The target is the aldehyde-activating protein from Gammaproteobacteria bacterium, possibly one domain of it.

Target sequence: MNYEGGCFCGKVRYAFEAGDISCADCHCTMCRRTSGAPYVSWLVVPDKAFSYTGDAPKQLQSSDDGTRFFCGDCGTPVACTNKSHPEIVDVTLGSMDRPEAFTPTFTVFEDTKLPFVLTHALNKD

Starting nanobody, numbered sequentially along the chain: QVQLQESGGGLVQAGGSLRLSCAASGSSRRFYLAGWYRQAPGKQREFVAISVDLTIVYAGSVKGRFTISRDNAKNTVYLQMNSLEPEDTAVYYCNVFVADKEYWGQGTQVTVSA

Structures and outcomes alike are computed estimates, and no binding has been measured.

## Trial 1: S28T and L54K

The first mutations, S28T in CDR1 and L54K in CDR2, were made on the starting design, the first incumbent (the best design so far). S28 had no steady contact with the target. L54 lay against the target's D20 and I21, and its backbone hydrogen-bonded to S22. Carrying both mutations, the binder was predicted to form an interaction about as strong as the incumbent's, so neither was kept. K54 held the same contacts as L54, probably because lysine's long carbon chain can stand in for leucine's greasy surface.

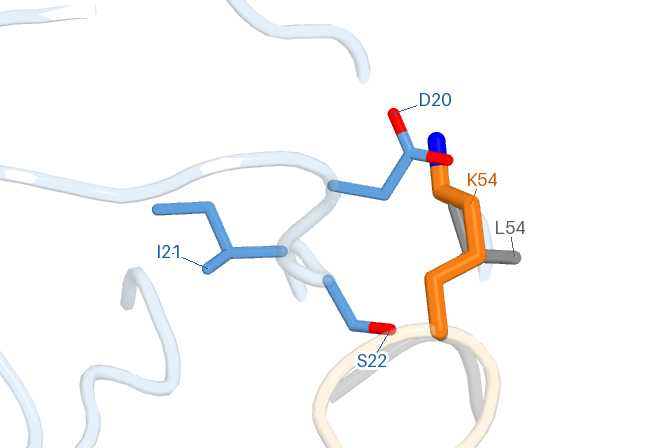
L54K near the target's D20, I21 and S22, with the old side chain in gray, the new one in orange and the target's residues in blue. These views use one predicted model apiece and draw its polar contacts as dashes; only those that persist from model to model count as bonds in the text.

## Trial 2: T55M and V57M

Both mutations fell in CDR2. The side chain of T55 hydrogen-bonded to the backbone of the target's S22 and V44 and rested on V44 and P46, while its own backbone also bonded to S22. V57 sat against P46 and E87. Against the incumbent, the pair was predicted to tie on binding, and the starting design stayed in place. M57 kept its neighbors, but M55 kept only V44. New contacts elsewhere, including the binder's Y32 on A24, may have made up for the lost hydrogen bonds.

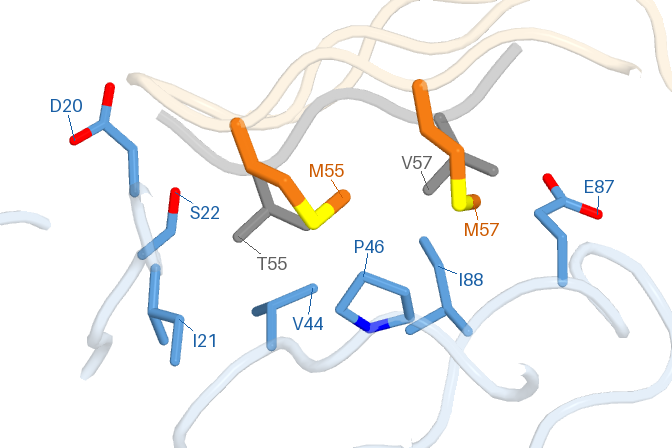
T55M and V57M near the target's D20, I21, S22, V44, P46, E87 and I88.

## Trial 3: D53V and V57L

D53 in CDR2 hydrogen-bonded to the target's T105 and lay against F106. V57 again covered P46 and E87. The D53V, V57L variant was predicted to gain affinity, and it became the new incumbent, with V53 and L57 carried forward. V53 gave up the bond to T105 but kept F106, and L57 kept both of its neighbors. Y32 also reached A24, and Y37 reached H85 and E87. An uncharged side chain probably suits the aromatic F106 better than an acid does, though the trial did not separate the two mutations.

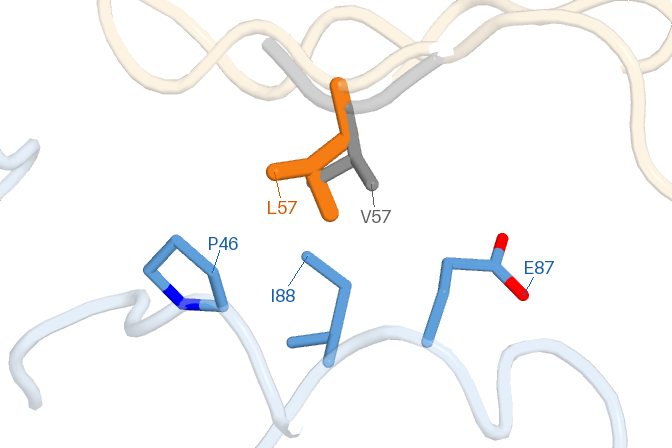
V57L near the target's P46, E87 and I88.

## Trial 4: L33Y and T55E

L33 in CDR1 rested on the target's H85. T55 lay against V44, and its side chain hydrogen-bonded to S22 and to the backbone of S22 and V44. Adding L33Y and T55E was predicted to make binding far weaker, and the incumbent stood. The model gave no reliable placement for this variant, so its new contacts cannot be read. A likely problem is the glutamate, which is bulkier than threonine and brings a negative charge to a snug site beside V44.

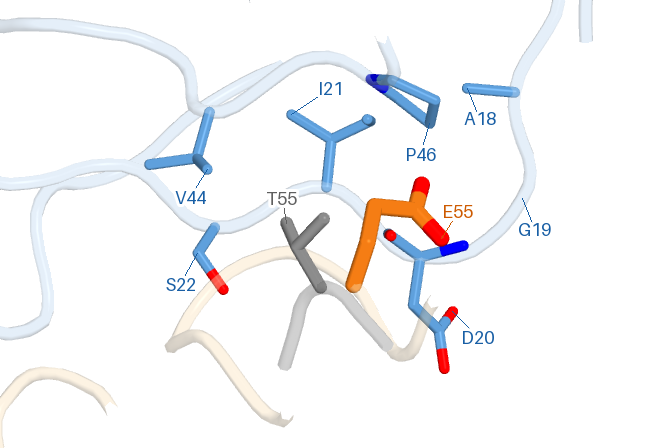
T55E, with the variant laid onto the earlier design's pose, near the target's A18, G19, D20, I21, S22, V44 and P46.

## Trial 5: F31Y and I50Y

F31 in CDR1 made only slight contact with the target's F106, while I50 in CDR2 sat against H85. By prediction, the two mutations made the binder bind the target much worse, and they were dropped. Y31 kept the same slight contact. Y50 actually gained ground, covering H85 and I88 and hydrogen-bonding to E87. However, Y37 lost its own bond to E87, and N95 lost one to H85. The larger tyrosine may have crowded its neighbors, but the contacts explain only part of so large a drop.

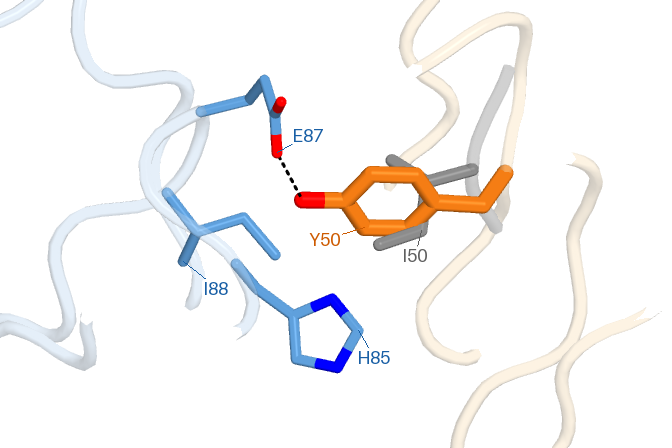
I50Y near the target's H85, E87 and I88.

## Trial 6: Y32M and L57A

Y32 in CDR1 lay across the target's A24, F106 and V108. L57 covered P46 and E87. The sequence containing Y32M and L57A was predicted to bind the target much more loosely, so the incumbent remained. M32 kept F106 and V108 but lost A24, and A57 was left with only a glancing contact with P46. Both mutations reduced the surface buried against the target, which probably hurt, though their shares cannot be told apart.

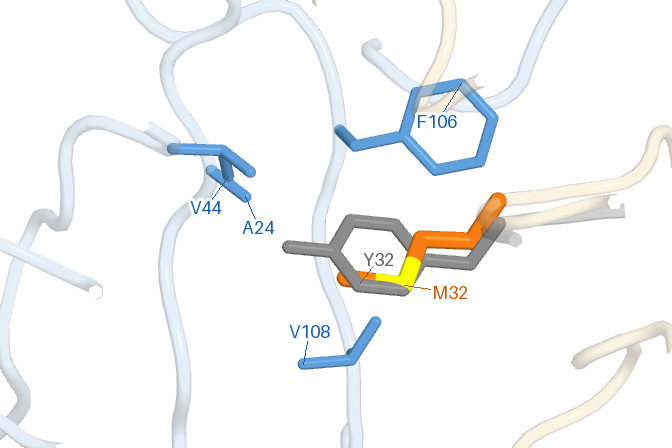
Y32M near the target's A24, V44, F106 and V108.

## Trial 7: Y32T and I50K

Here the same Y32, seated on the target's A24, F106 and V108, became threonine, and I50, resting on H85, became lysine. The predicted interaction was far weaker than the incumbent's, and neither mutation was kept. The model could not place this variant with confidence, so no new contacts can be described. Threonine is small and has no aromatic ring to spread over this greasy patch, and lysine puts a charge where isoleucine had been. Either change could have done the damage.

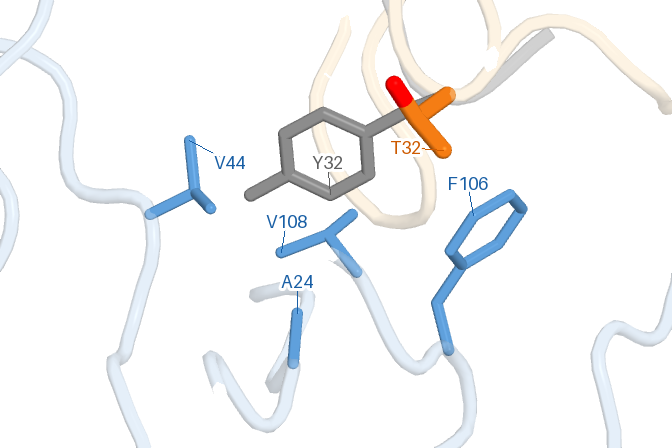
Y32T, with the variant laid onto the earlier design's pose, near the target's A24, V44, F106 and V108.

## Trial 8: D100Y and E102S

Both mutations were in CDR3. The side chain of D100 hydrogen-bonded to the backbone of the target's F109 and lay against that residue, despite the like charge of D111 nearby. E102 hydrogen-bonded to H85. Against the incumbent, the double mutant was predicted to lose heavily on binding, and it was set aside. Y100 spread over C28, M30 and F109, while S102 only grazed S84. Y32 also came away from A24, and Y37 from H85. The new tyrosine contacts probably did not repay the loss of D100's hydrogen bond and the shifts elsewhere.

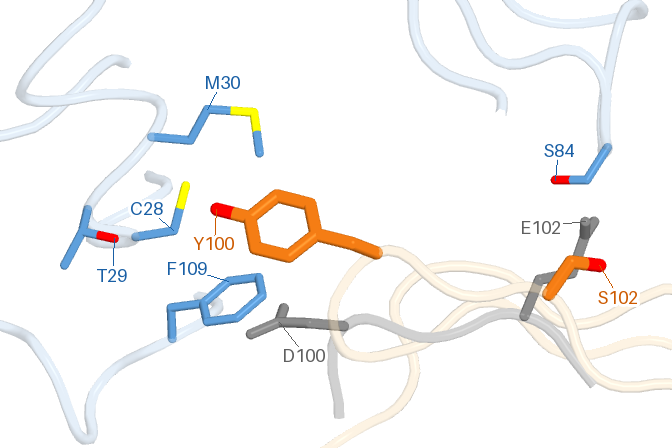
D100Y and E102S, with the old binder laid onto the new pose, near the target's C28, T29, M30, S84 and F109.

## Trial 9: V53I and D100E

V53 lay against the target's F106, and D100 held the F109 contacts just described. The V53I, D100E variant was predicted to lose affinity, though less severely than the variant in trial 8, and the incumbent was unchanged. I53 kept F106 and added S22. E100 kept the hydrogen bond to the backbone of F109, the packing there and the nearby like charge of D111. On contacts alone the variant looks at least equal, so they do not explain the result.

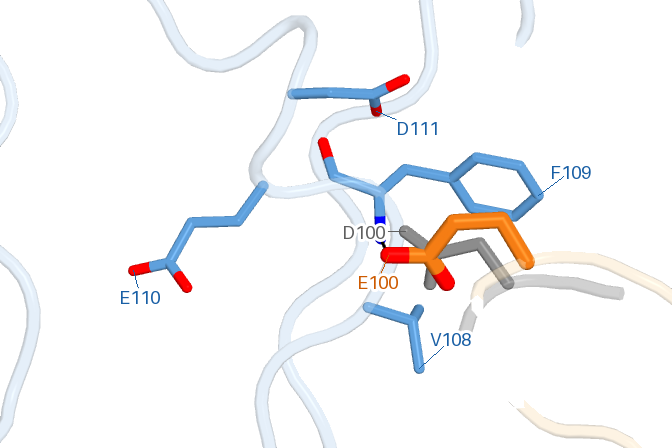
D100E near the target's V108, F109, E110 and D111.

## Trial 10: F31R and T55I

F31 still made only slight contact with the target's F106, and T55 still held its hydrogen bonds at S22 and V44. Adding F31R and T55I was predicted to make binding far weaker, and neither went forward. The model again settled on no dependable pose. Isoleucine is close to threonine in size, but its side chain cannot hydrogen-bond, a probable handicap at position 55. The part played by the arginine is unknown.

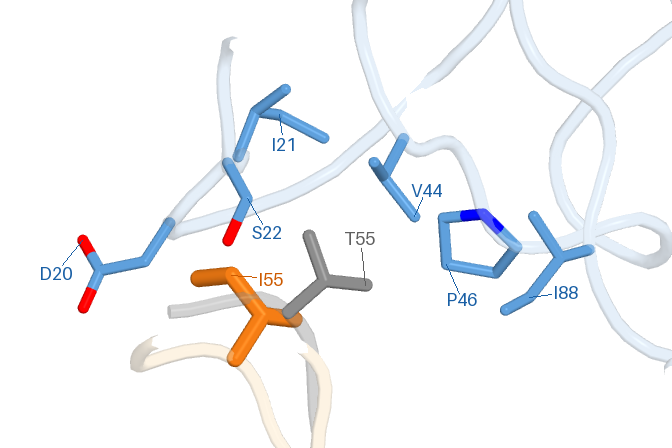
T55I near the target's D20, I21, S22, V44, P46 and I88.

## Trial 11: F31N and L54V

F31 kept its light touch on the target's F106. In this incumbent, L54's steady contact was the hydrogen bond from its backbone to S22. The modelled binder bound the target much worse with F31N and L54V, so the incumbent held. N31 kept the slight contact, and V54 kept the backbone bond and added packing against S22. The losses lay elsewhere: Y32 left A24, Y37 left H85, and E102 lost its bond to H85. The mutated positions themselves do not show why.

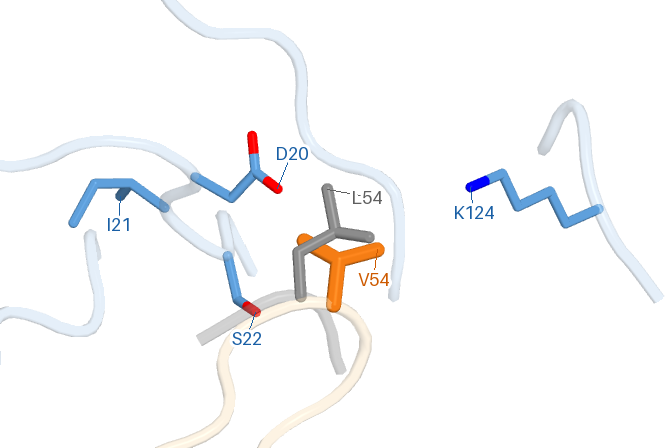
L54V near the target's D20, I21, S22 and K124.

## Trial 12: L54K and E102S

This trial brought back L54K, now paired with E102S. L54 offered its backbone bond to the target's S22, and E102 its hydrogen bond to H85. The sequence carrying both was predicted to bind much more loosely, and the incumbent stayed. K54 kept the backbone bond but gained nothing steady, while S102 only brushed S84. Y32 lost both A24 and F106, a shift that may account for much of the drop, since Y32 is a broad aromatic anchor.

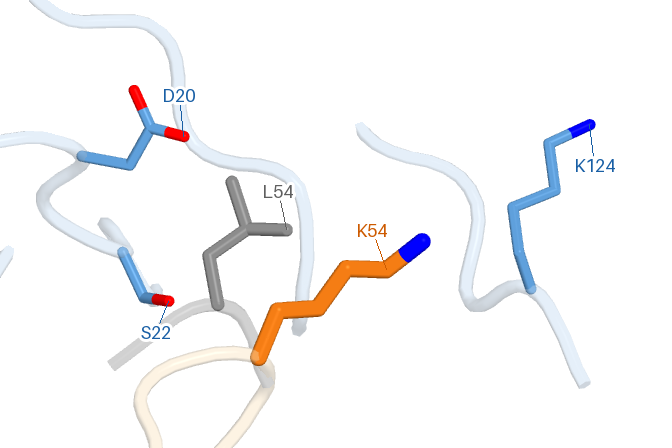
L54K near the target's D20, S22 and K124.

## Trial 13: Y32F and V52A

Y32 covered the target's A24, F106 and V108. V52 in CDR2 lay against V44, with its backbone hydrogen-bonded to S22. With Y32F and V52A, the predicted interaction was far weaker than the incumbent's, and both were discarded. F32 kept all three contacts and added V44, and A52 kept its neighbors too. Alanine's smaller bulk may have filled the site less well, but the listed contacts account for little of the loss.

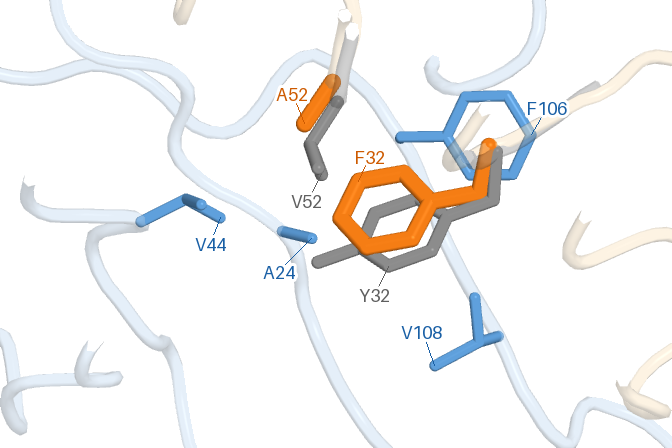
Y32F and V52A near the target's A24, V44, F106 and V108.

## Trial 14: Y32I and V52I

The same two positions were mutated again, from the same starting contacts, this time both to isoleucine. Against the incumbent, the pair was predicted to lose on binding, by a plain rather than a large margin, and it was not kept. I52 kept V44 and the backbone bond to S22, and added I88. I32 kept only F106, losing A24 and V108. Isoleucine lacks tyrosine's broad ring, which probably outweighed the gain at position 52.

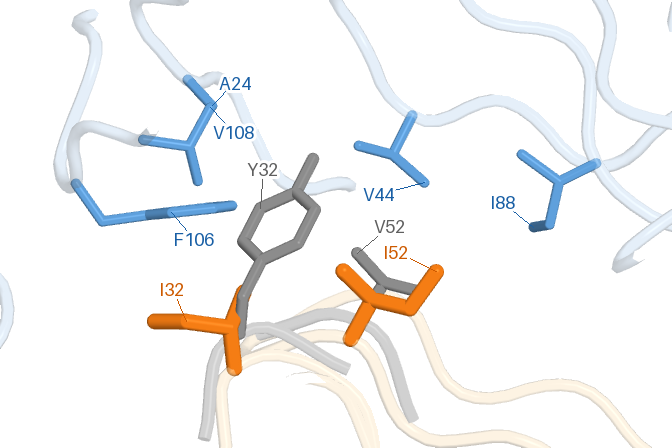
V52I and Y32I near the target's A24, V44, I88, F106 and V108.

## Trial 15: F31I and L54K

F31 made its usual slight contact with the target's F106, and L54 its backbone hydrogen bond to S22. The F31I, L54K variant was predicted to gain affinity and became the new incumbent, adding I31 and K54 to V53 and L57. I31 touched F106 as lightly as before. K54 kept the backbone bond and now also lay against D20, forming a salt bridge with it. That attraction between opposite charges is a plausible source of the gain, but F31I was not tested apart from it.

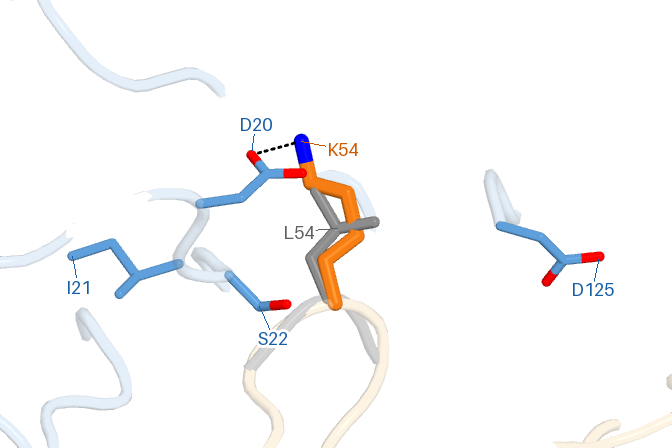
L54K near the target's D20, I21, S22 and D125.

## Trial 16: L33A and T55D

L33 rested on the target's H85. T55 lay against V44, its side chain hydrogen-bonded to the backbone of S22 and V44 and its own backbone to S22. Adding L33A and T55D was predicted to make binding far weaker, and the incumbent was retained. No trustworthy pose emerged. Aspartate brings a negative charge to threonine's site, and alanine offers H85 much less surface than leucine. Either could have been costly.

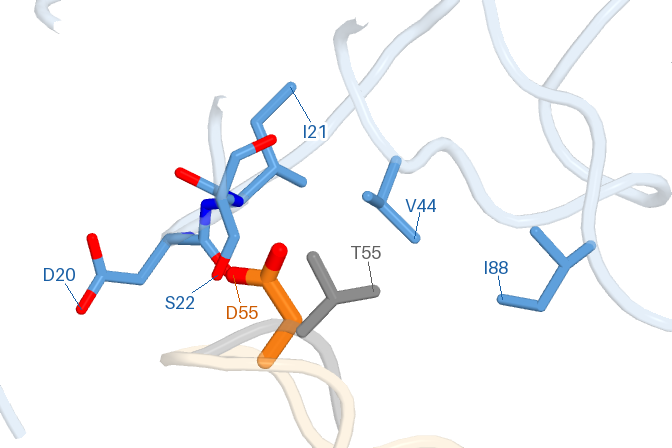
T55D, with the variant laid onto the earlier design's pose, near the target's D20, I21, S22, V44 and I88.

## Trial 17: Y32L and T55I

Y32 spanned the target's A24, F106 and V108, and T55 held the contacts it had in trial 16. By prediction, Y32L and T55I made the binder bind the target much worse, so neither was adopted. L32 kept F106 and V108 but not A24. I55 still lay against V44, but every hydrogen bond at that position was gone. Losing those bonds, along with the aromatic ring at 32, is the likely cause.

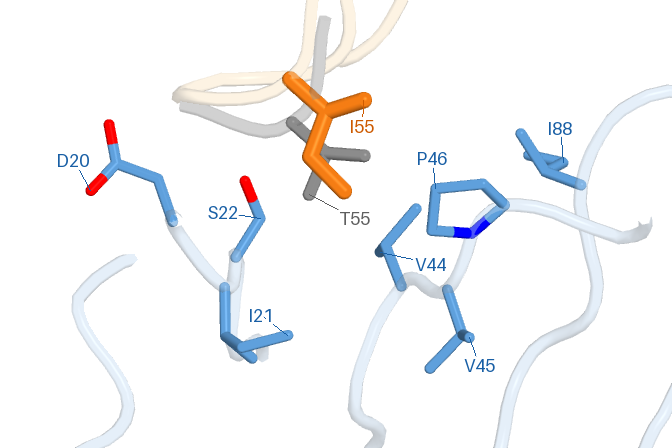
T55I near the target's D20, I21, S22, V44, V45, P46 and I88.

## Trial 18: L33M and E102L

L33 sat against the target's H85, and E102 hydrogen-bonded to the same residue. The sequence containing L33M and E102L was predicted to bind with about the same tightness, so the incumbent was left as it was. M33 kept its place on H85, while L102 only skimmed S84. Methionine is greasy and similar in size to leucine, which probably made the swap at 33 easy to absorb. The bond from E102 seems to have mattered little.

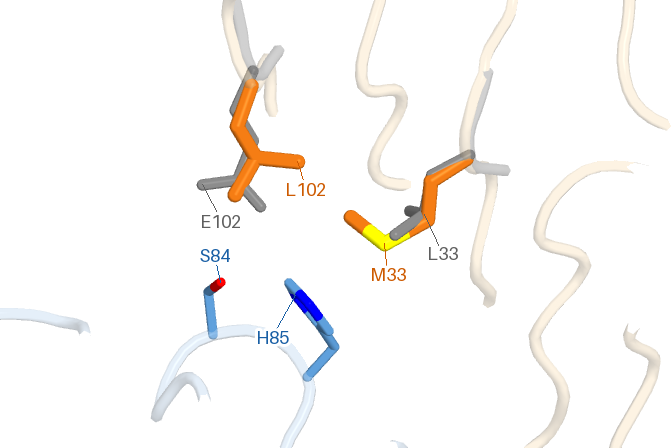
E102L and L33M near the target's S84 and H85.

## Trial 19: L57V and E102D

L57 covered the target's P46, E87 and I88, and E102 again hydrogen-bonded to H85. The L57V, E102D variant was predicted to gain affinity and replaced the incumbent, returning position 57 to its original valine. V57 kept P46 and E87 but lost I88, and D102 had no steady contact. T55 gained packing on I21 and P46, though its backbone bond to S22 disappeared. The smaller valine may have let T55 settle in more fully. The trial did not show which mutation mattered more.

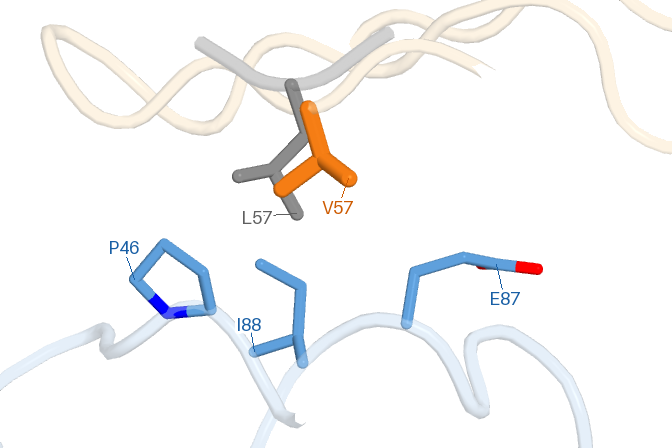
L57V near the target's P46, E87 and I88.

## The best design

The variant from trial 19 was the overall best, with a predicted affinity far better than the starting design's. It differs from the start by F31I, D53V, L54K and E102D.

Final nanobody sequence: QVQLQESGGGLVQAGGSLRLSCAASGSSRRIYLAGWYRQAPGKQREFVAISVVKTIVYAGSVKGRFTISRDNAKNTVYLQMNSLEPEDTAVYYCNVFVADKDYWGQGTQVTVSA

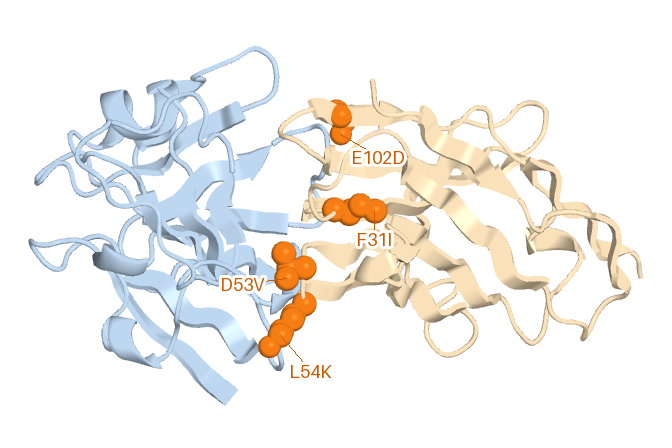
The whole final complex, with the target in pale blue, the binder in pale orange and the side chains that differ from the start as orange spheres.

## What this target wants from a binder

The predictions favor a mostly greasy CDR surface with a few well-placed polar groups. Position 32 sits over the target's A24, F106 and V108 and seems to want tyrosine. All six replacements there came out worse, even phenylalanine, though each had a partner mutation. Position 55 seems to want threonine, small enough to lie against V44 and able to hydrogen-bond to the backbone of S22 and V44. Glutamate, aspartate and isoleucine all accompanied large losses, while methionine came with a tie.

Position 53, beside F106, appears better served by uncharged valine than by aspartate. Position 57, facing P46 and E87, favors a mid-sized greasy residue: valine, leucine and methionine all appeared in designs that held or gained ground, while alanine came with a large loss. Position 33 needs a greasy side chain against H85, and leucine or methionine will do. At positions 50 and 52, isoleucine and valine are the safest choices on this evidence.

Lysine at 54 can pair with the acidic D20, but its record was mixed: a tie, a large loss and a gain, depending on its partner. In the final model it shows only the backbone bond to S22. At position 100, aspartate's hydrogen bond to the backbone of F109 is worth keeping, despite D111 nearby. Position 102 looks tolerant, since leucine and aspartate both did without the bond to H85.

What to avoid, then, is acid at 55, loss of the tyrosine at 32 and loss of bulk at 57. New contacts are also no guarantee: tyrosine at 50 and at 100 gained several, yet both designs were predicted to bind far worse.